How does a nanobody hold a surface where charged side chains sit among greasy ones, and where backbone groups also need hydrogen-bond partners? That is the problem posed by this site on a single-stranded DNA-binding protein from Flavobacteriales. All structures and outcomes here are computed, and experiments might show something different.

Target sequence: MDIIGNIYSREAAEQKTETFRVQKFMLDASYFDNYTQTNRENFLKMQVKNAGIEKLAAIPDGSRVKVFFSIDGGFYDKGDGTKGHAQNLSAFNFEVIKLAENKPATPAAPAPQETDF

Starting nanobody: EVQLVESGGGLVQPGGSLRLSCAASDYTFRINLMGWYRQAPGKGREFVAAITSDGSTRYADSVKGRFTISRDNSKNTVYLQMNSLRAEDTAVYYCAAYLAGPRGYDYWGQGTQVTVSS

Backbone model:
């Protein structure tokens, strides 16, 4: 599966085990719906694992990317004899369309139509 | 399979310059992003600079204004021009290449040593 959007924000990387790291990030996949003539917000919490963290470090917030991802879901033991469930959007590759310039983090905030005319 | 070969490392005095090269040996795959990372002794690998296939660039704040990444598409080679070098730039520098498309293969070079010492 793939989706195009802008990197909106990222959390600090977490060491889950000696050999497993994860980093959460938010993808702004908002779009203009031509059918309804409205902007549709679509902010997706995603994650990268292990070597994907180094790749994401090369891609600053505000960059436009195609994200290749899988949907991961599973039960886990809570340690009290019950099970929890977790579901994640796991990014396993990025194709960079445009790297953001190194400036203050407002690349997704301004509306693109303000300069019409 | 892509092989990456770094070159151009060495010993330089503070304030000096070096130019690193990273040549890809196989052009059968479209490389979307190439980058430089570095690892100082006892530290984790950190991002330095990246360039897309169409020439868009990114720099770590610690090197911005001193380092310049560029590429020669005809040779599938990426360069890192390092100016105004400081002792804290001492590290093994690694080249990385990230392919376009749905396959998540990452390629890394062996590394080249850069030492900044008076």
């Amino acid at each position: 599966m793939d989706i195009i959007g802008n990197i909106y924000s990222r959390e600090a990387a977490e060491q889950k085990t000696e050999t497993f790291r994860v980093q959460k990030f938010m993808l702004d996949a908002s779009y203009f719906d031509n059918y309804t003539q409205t902007n549709r917000e679509n902010f997706l919490k995603m994650q990268v694992k292990n070597a994907g963290i180094e790749k994401l470090a090369a891609i600053p917030d505000g960059s436009r990317v195609k994200v290749f991802f899988s949907i991961d879901g599973g039960f886990y033991d809570k340690g009290d004899g019950t099970k929890g469930h977790a579901q994640n959007l796991s990014a396993f590759n990025f194709e960079v369309i445009k790297l953001a310039e190194n400036k203050p983090a407002t690349p997704a905030a301004p509306a693109p139509q303000e300069t019409d005319f | 399979e892509v092989q990456l070969v770094e070159s151009g490392g060495g010993l330089v005095q503070p304030g000096g310059s070096l130019r690193l090269s990273c040549a890809a040996s196989d052009y059968t795959f479209r490389i979307n992003l190439m980058g430089w990372y570095r690892q100082a002794p006892g530290k984790g690998r950190e991002f330095v600079a990246a360039i897309t296939s169409d020439g868009s660039t990114r720099y770590a704040d610690s090197v911005k204004g001193r380092f310049t990444i560029s590429r020669d598409n005809s040779k599938n080679t990426v360069y890192l021009q390092m100016n105004s070098l400081r002792a804290e730039d001492t590290a093994v520098y690694y080249c990385a290449a990230y392919l376009a498309g749905p396959r998540g293969y990452d390629y890394w070079g062996q590394g080249t040593q850069v030492t900044v010492s008076s």

Numbering runs sequentially along each chain, with no antibody scheme. At the outset, the binder's CDR1 and CDR3 meet the target's strand residues around N93, E95 and V96, while framework Y37 and F47 lie against a short target helix. Each step changes the binder and is compared with the reference, the best design so far.

Y59 in CDR2 grazes target N102, and D106 in CDR3 grazes target A51 and K55. Do Y59F and D106Y together weaken binding?

Prediction: Yes, greatly, and no reliable pose emerges. Removing a negative charge near the target's lysine may be costly, though the two changes cannot be separated.

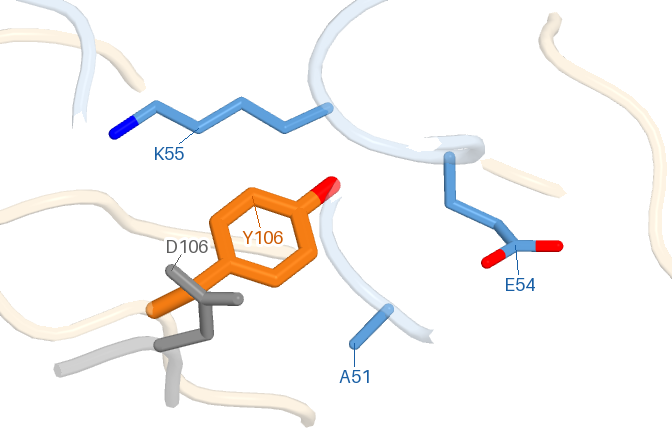
D106Y near target A51, E54 and K55, laid onto the earlier pose, with the old side chain gray, the new one orange and target residues blue. These views use one predicted model apiece and draw its polar contacts as dashes; a bond that most other predictions lack is treated as absent in the text.

N32 in CDR1 rests on target E95 and V96 and hydrogen-bonds to the V96 backbone, while Y98 in CDR3 lies against target K55. Should N32W with Y98N be considered a gain-of-binding variant?

Prediction: No, it loses heavily, and the model cannot place it with confidence. A small amide and an aromatic ring disappear at once, and either loss could be responsible.

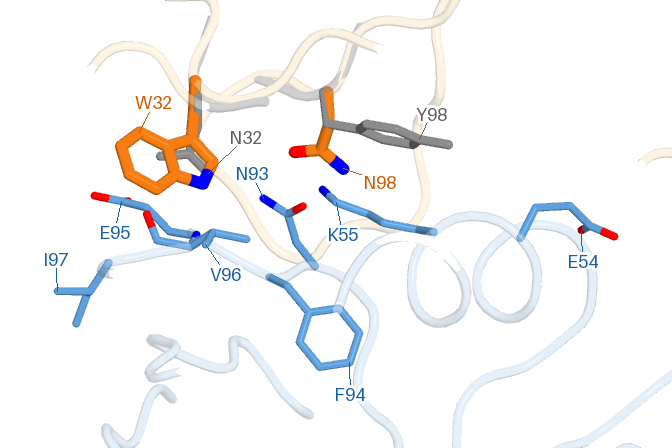
N32W and Y98N laid onto the earlier pose, near target K55, E95 and V96.

In CDR3, P102 sits against target F68, and G104 brushes target F92 and N93. Does P102I with G104S weaken or strengthen binding?

Prediction: It weakens it sharply, leaving no dependable pose. Proline and glycine both have unusual backbone preferences, so replacing them may reshape the loop.

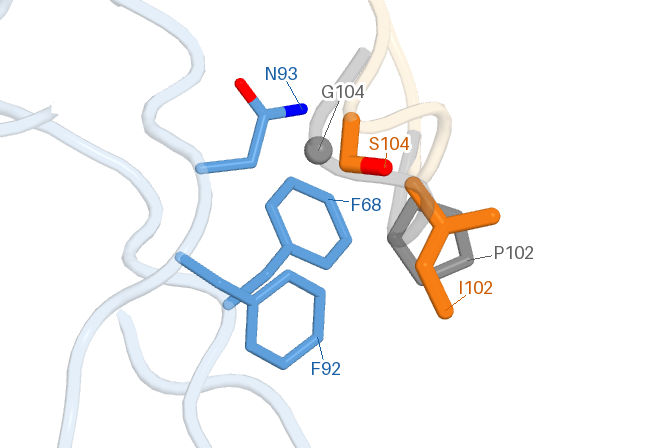
P102I and G104S beside target F68, F92 and N93.

A100 in CDR3 makes only glancing contact with target E95. Is there any binding benefit from A100D?

Prediction: None. It is a serious liability, and the pose becomes uncertain. The likely cause is repulsion between the new carboxylate and the target's glutamate.

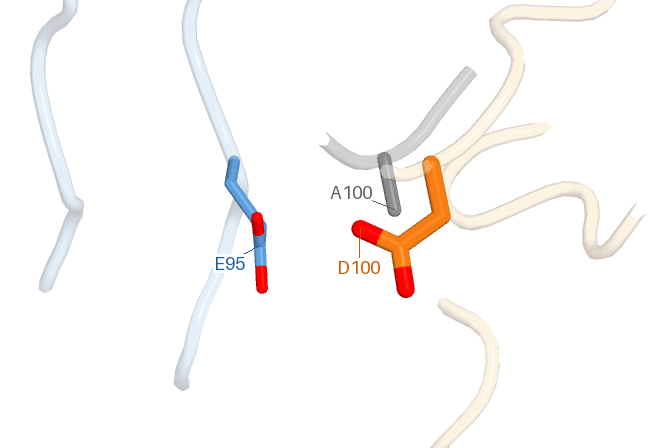
A100D laid onto the earlier pose, next to target E95.

Return to binder N32, with its contacts to target E95 and V96. Is it true that N32V alone would leave binding unaffected?

Prediction: No, binding would drop steeply, with no convincing pose. Valine is close to asparagine in size but has no amide, which suggests that the hydrogen bond to the target's V96 backbone matters.

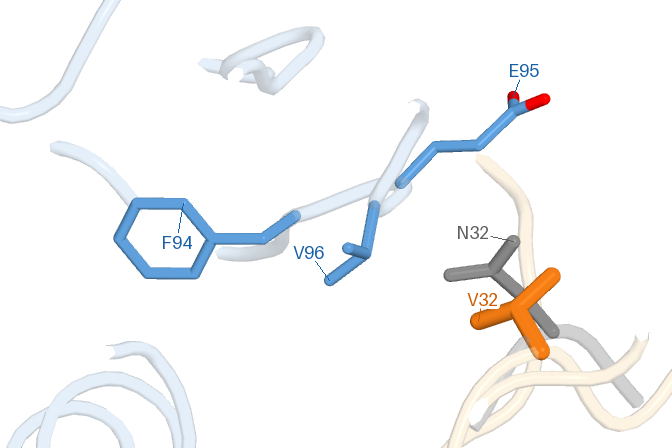
N32V beside target F94, E95 and V96.

G101 in CDR3 uses its backbone to hydrogen-bond with target N93 and E95. What happens to affinity when G101S is introduced?

Prediction: Affinity falls a long way, and the complex is no longer confidently modelled. Serine has the same backbone groups, but a side chain may hinder the shape or close approach they need.

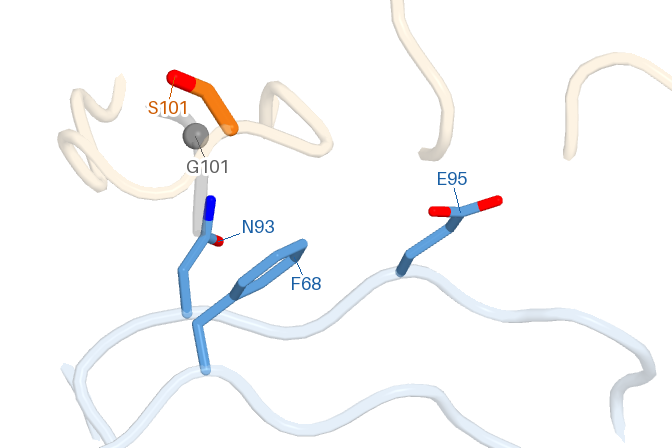
G101S with target F68, N93 and E95.

Binder A100 skims target E95, and the backbone of R103, also in CDR3, hydrogen-bonds to target N93. Does A100G with R103H weaken binding?

Prediction: Yes, it does, and no firm pose is found. An extra glycine could loosen the loop, but the histidine might equally be at fault.

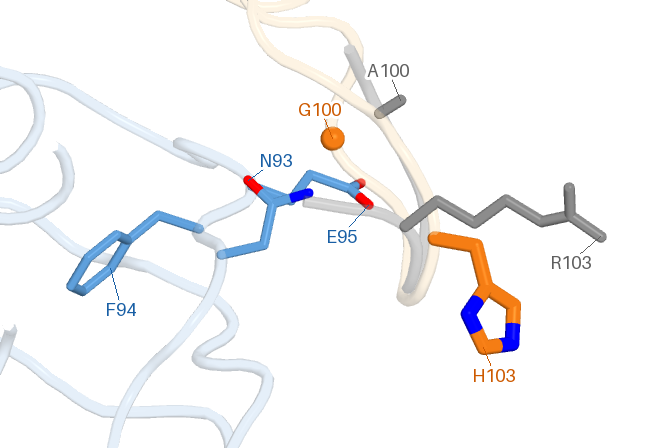
A100G and R103H near target N93, F94 and E95.

Binder Y59 hardly reaches target N102, whereas binder Y98 leans on target K55. Should Y59S with Y98F be considered a gain-of-binding variant?

Prediction: Yes, it gains binding and becomes the reference, so both changes carry forward. S59 still grazes target N102 and F98 still leans on target K55, so the ring apparently needs no hydroxyl there. These contacts do not explain the gain or say which change supplies it.

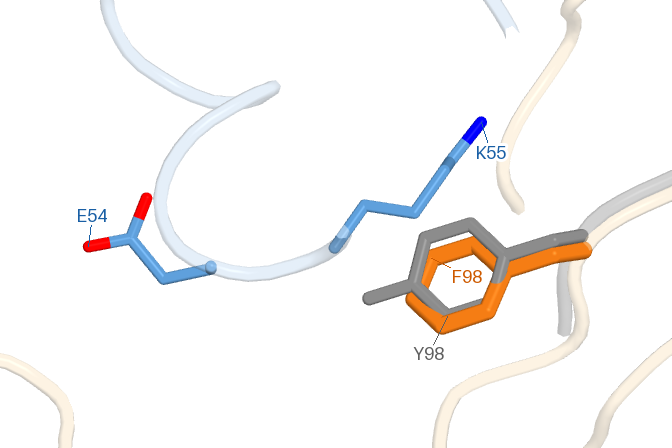
Y98F beside target E54 and K55.

In this reference, binder A100 rests on target E95, and G101 keeps both backbone hydrogen bonds. Does A100Y with G101N weaken or strengthen binding?

Prediction: It weakens it. Y100 still meets target E95, but N101 bonds only to target N93, and the salt bridge from binder R30 to target E95 disappears. The added bulk probably disturbs the arrangement around that glutamate.

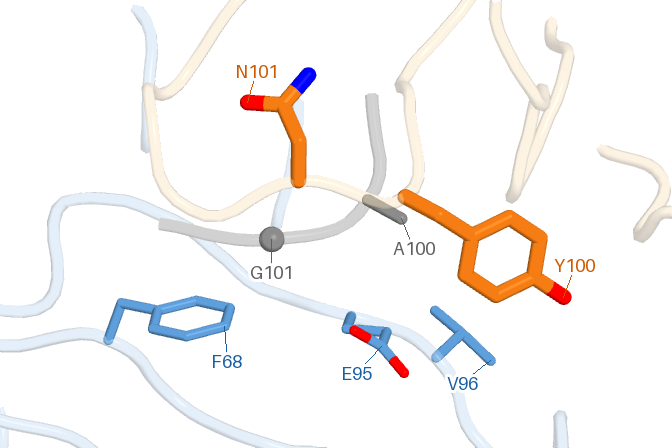
A100Y and G101N near target F68, E95 and V96.

Binder N32 bonds to the target's V96 backbone, while R58 in CDR2 lies on target P60 and hydrogen-bonds to target N102. Is there any binding benefit from N32Q with R58K?

Prediction: None. The pair is a major liability and yields no trustworthy pose. Glutamine keeps the amide but may hold it one carbon too far out. That would fit the earlier losses at position 32, though the lysine may contribute.

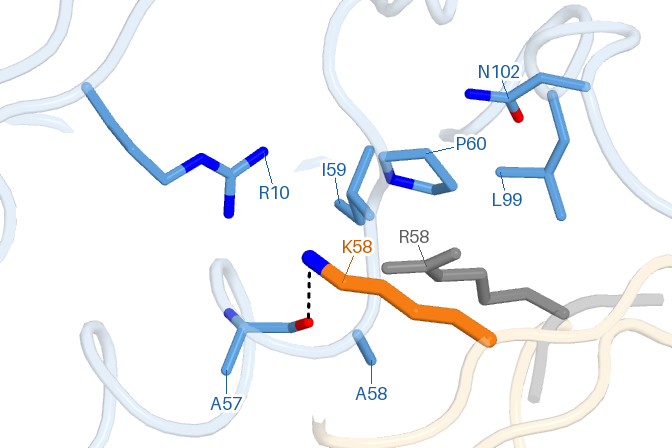
R58K with target A58, P60 and N102.

Binder P102 contacts target F68. Is it true that P102W would leave binding unaffected?

Prediction: Yes, essentially unaffected, and the reference stays. The tryptophan spreads across target M1, F68 and F92, and binder W108 now meets target E54. Proline is evidently replaceable, but wider contact brings no net gain, perhaps because the loop loses rigidity.

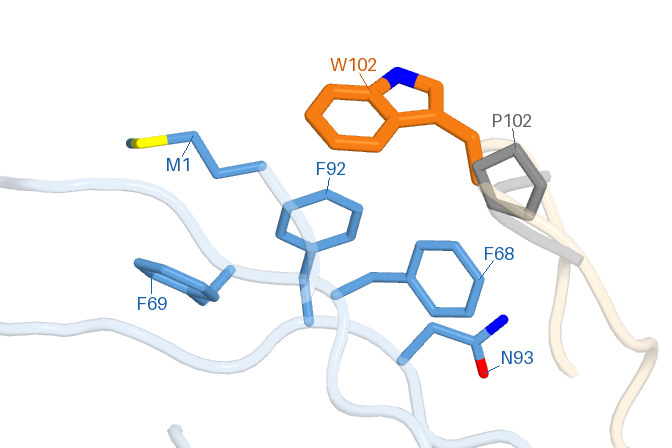
P102W among target M1, F68 and F92.

D54 in the binder's CDR2 just reaches target I97, and P102 still sits on target F68. What happens to affinity when D54I and P102I are introduced?

Prediction: Affinity falls sharply. I54 finds no stable partner, I102 touches target F68 and F92, and binder G101 loses its bond to target E95. A branched side chain at 102 may distort the loop, but isoleucine there is never tested alone.

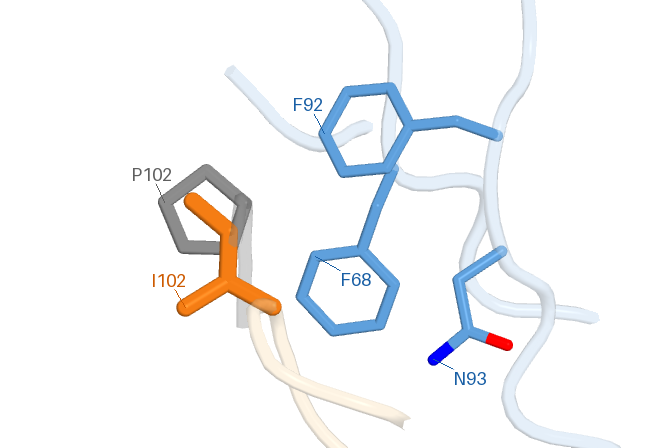
P102I beside target F68, F92 and N93.

Binder R58 lies on target P60 and bonds to target N102. Does R58Q weaken binding?

Prediction: No, binding looks unaffected, and the reference is unchanged. Glutamine keeps the P60 contact and gives up the hydrogen bond, so neither that bond nor the positive charge seems essential.

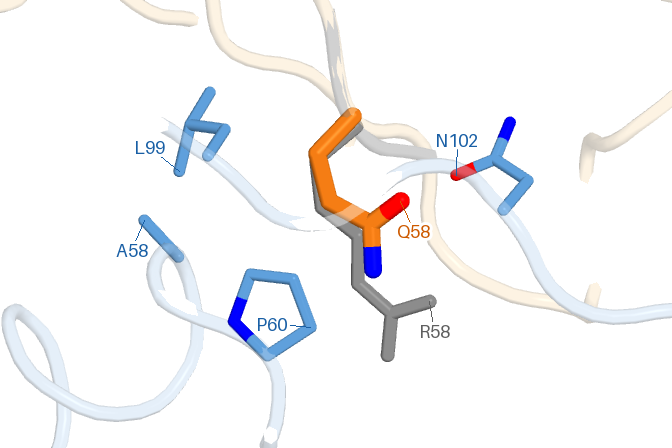
R58Q near target A58, P60 and N102.

Binder F98 presses its ring against target K55. Should F98V be considered a gain-of-binding variant?

Prediction: No, it loses a great deal, and its placement becomes doubtful. Being hydrophobic is apparently not enough. Tyrosine and phenylalanine offer the lysine's long chain a broad face, which valine and asparagine lack.

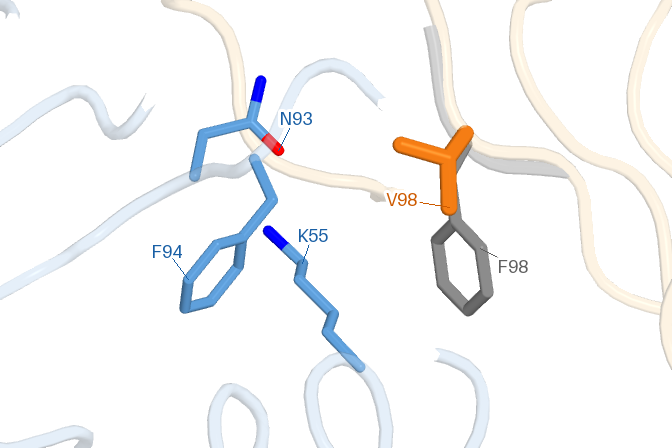
F98V with target K55, N93 and F94.

Binder S59 grazes target N102, and G101 bonds to target N93 and E95. Does S59V with G101Y weaken or strengthen binding?

Prediction: It weakens it. V59 makes no lasting contact, and Y101 keeps only the bond to target N93. Binder P102 gains a backbone bond to target N93 and binder R103 meets target F92, without making up the loss. Every replacement of G101 has now accompanied a decline, suggesting that glycine best positions this backbone.

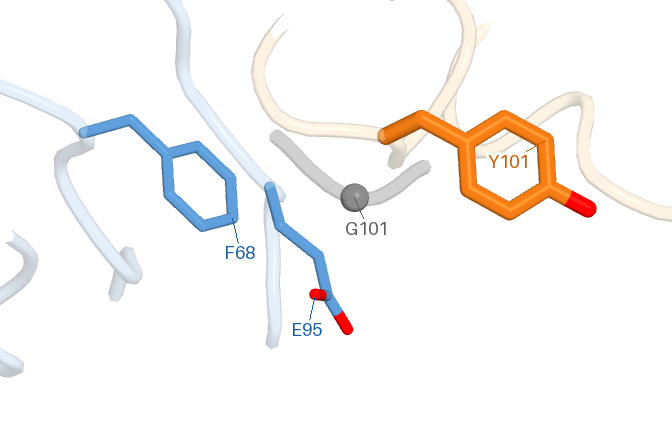
G101Y beside target F68 and E95.

Binder R58 contacts target P60 and N102, and binder P102 contacts target F68. Is there any binding benefit from R58N with P102R?

Prediction: Yes, a clear benefit, and both changes enter the new reference. N58 stays on target P60 and hydrogen-bonds to the backbone of target A58. R102 lies across target F68 and F92, and framework R45 gains a salt bridge to target E54. A short amide suits a nearby backbone group, and arginine pairs well with aromatic rings, so either change could help.

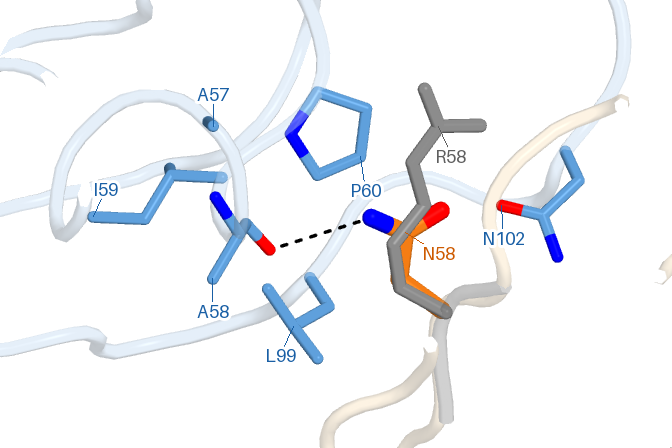
R58N near target A58, P60 and N102.

T52 in CDR2 sits against target V96 and L99. Is it true that T52L would leave binding unaffected?

Prediction: No, binding would rise, and this design becomes the reference. Leucine keeps both contacts and adds target K98. A longer, nonpolar side chain probably covers this greasy patch better than threonine does.

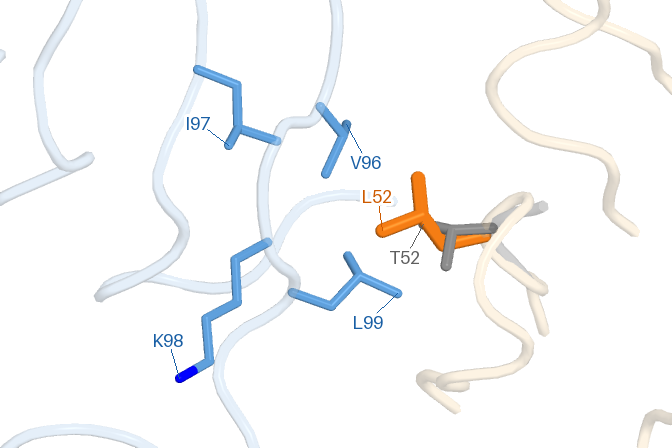
T52L against target V96, K98 and L99.

T57 in CDR2 skims target L99, and binder R103 by now only brushes target N93. What happens to affinity when T57I and R103T are introduced?

Prediction: Affinity holds steady, and neither change is kept. I57 lightly touches target L99 and N102, while T103 remains marginal at target N93. Both side chains seem peripheral, unless their effects cancel.

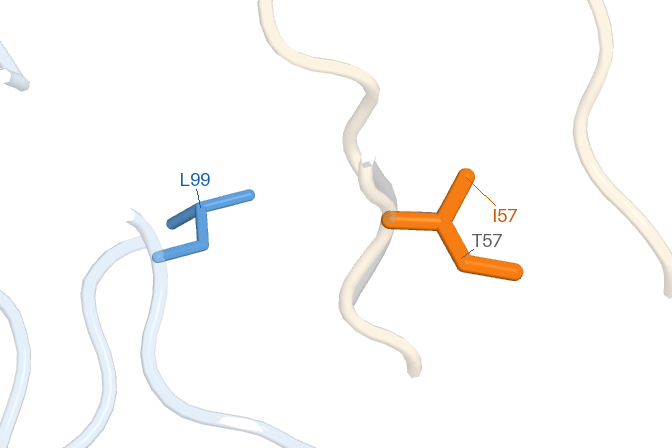
T57I beside target L99.

A50 in CDR2 makes slight contact with target A58. Does A50Y weaken binding?

Prediction: Yes, severely, and no credible pose remains. A light contact need not mean spare room, and the ring probably crowds the end of the target's helix.

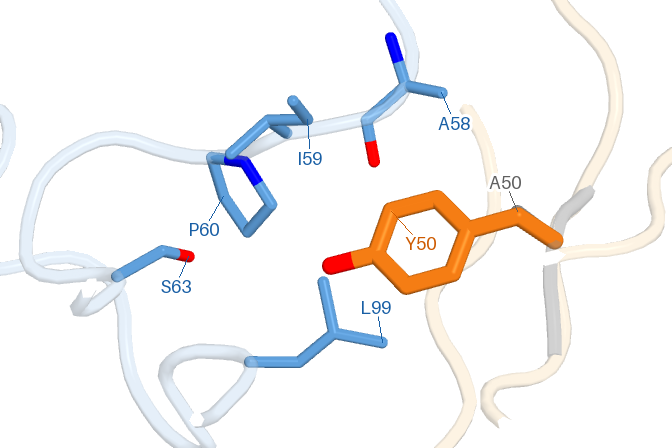
A50Y laid onto the earlier pose, near target A58, I59 and P60.

The best design overall is the reference reached with T52L, which also carries R58N, Y59S, Y98F and P102R. It has a confidently modelled interface and is predicted to bind far better than the starting nanobody.

Final nanobody: EVQLVESGGGLVQPGGSLRLSCAASDYTFRINLMGWYRQAPGKGREFVAAILSDGSTNSADSVKGRFTISRDNSKNTVYLQMNSLRAEDTAVYYCAAFLAGRRGYDYWGQGTQVTVSS

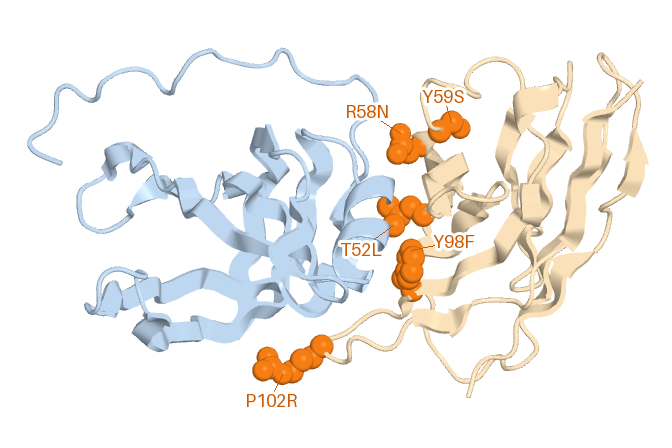
The whole final complex, with the target pale blue, the binder pale orange and side chains that differ from the start as orange spheres.

So what does this target want? Along its strand, the predictions favor precise polar contacts: asparagine at binder position 32 for the target's V96 backbone, glycine at 101 for target N93 and E95, and arginine at 30 to pair with E95. Beside these, they favor leucine at 52 over target V96, K98 and L99. Position 102 accommodates a long or flat side chain on target F68 and F92, with arginine in the best design.

At the target's helix, they favor an aromatic ring at binder position 98 against K55. The best model adds salt bridges from binder D106 to target K55 and binder R45 to target E54. Binder Y37 and N58 bond to the backbone of target E54 and A58, and binder F47 covers target A57 and A58.

The predictions argue against an acid at binder position 100, a bulky ring at 50, a small side chain at 98, and any of the tested replacements for N32 or G101.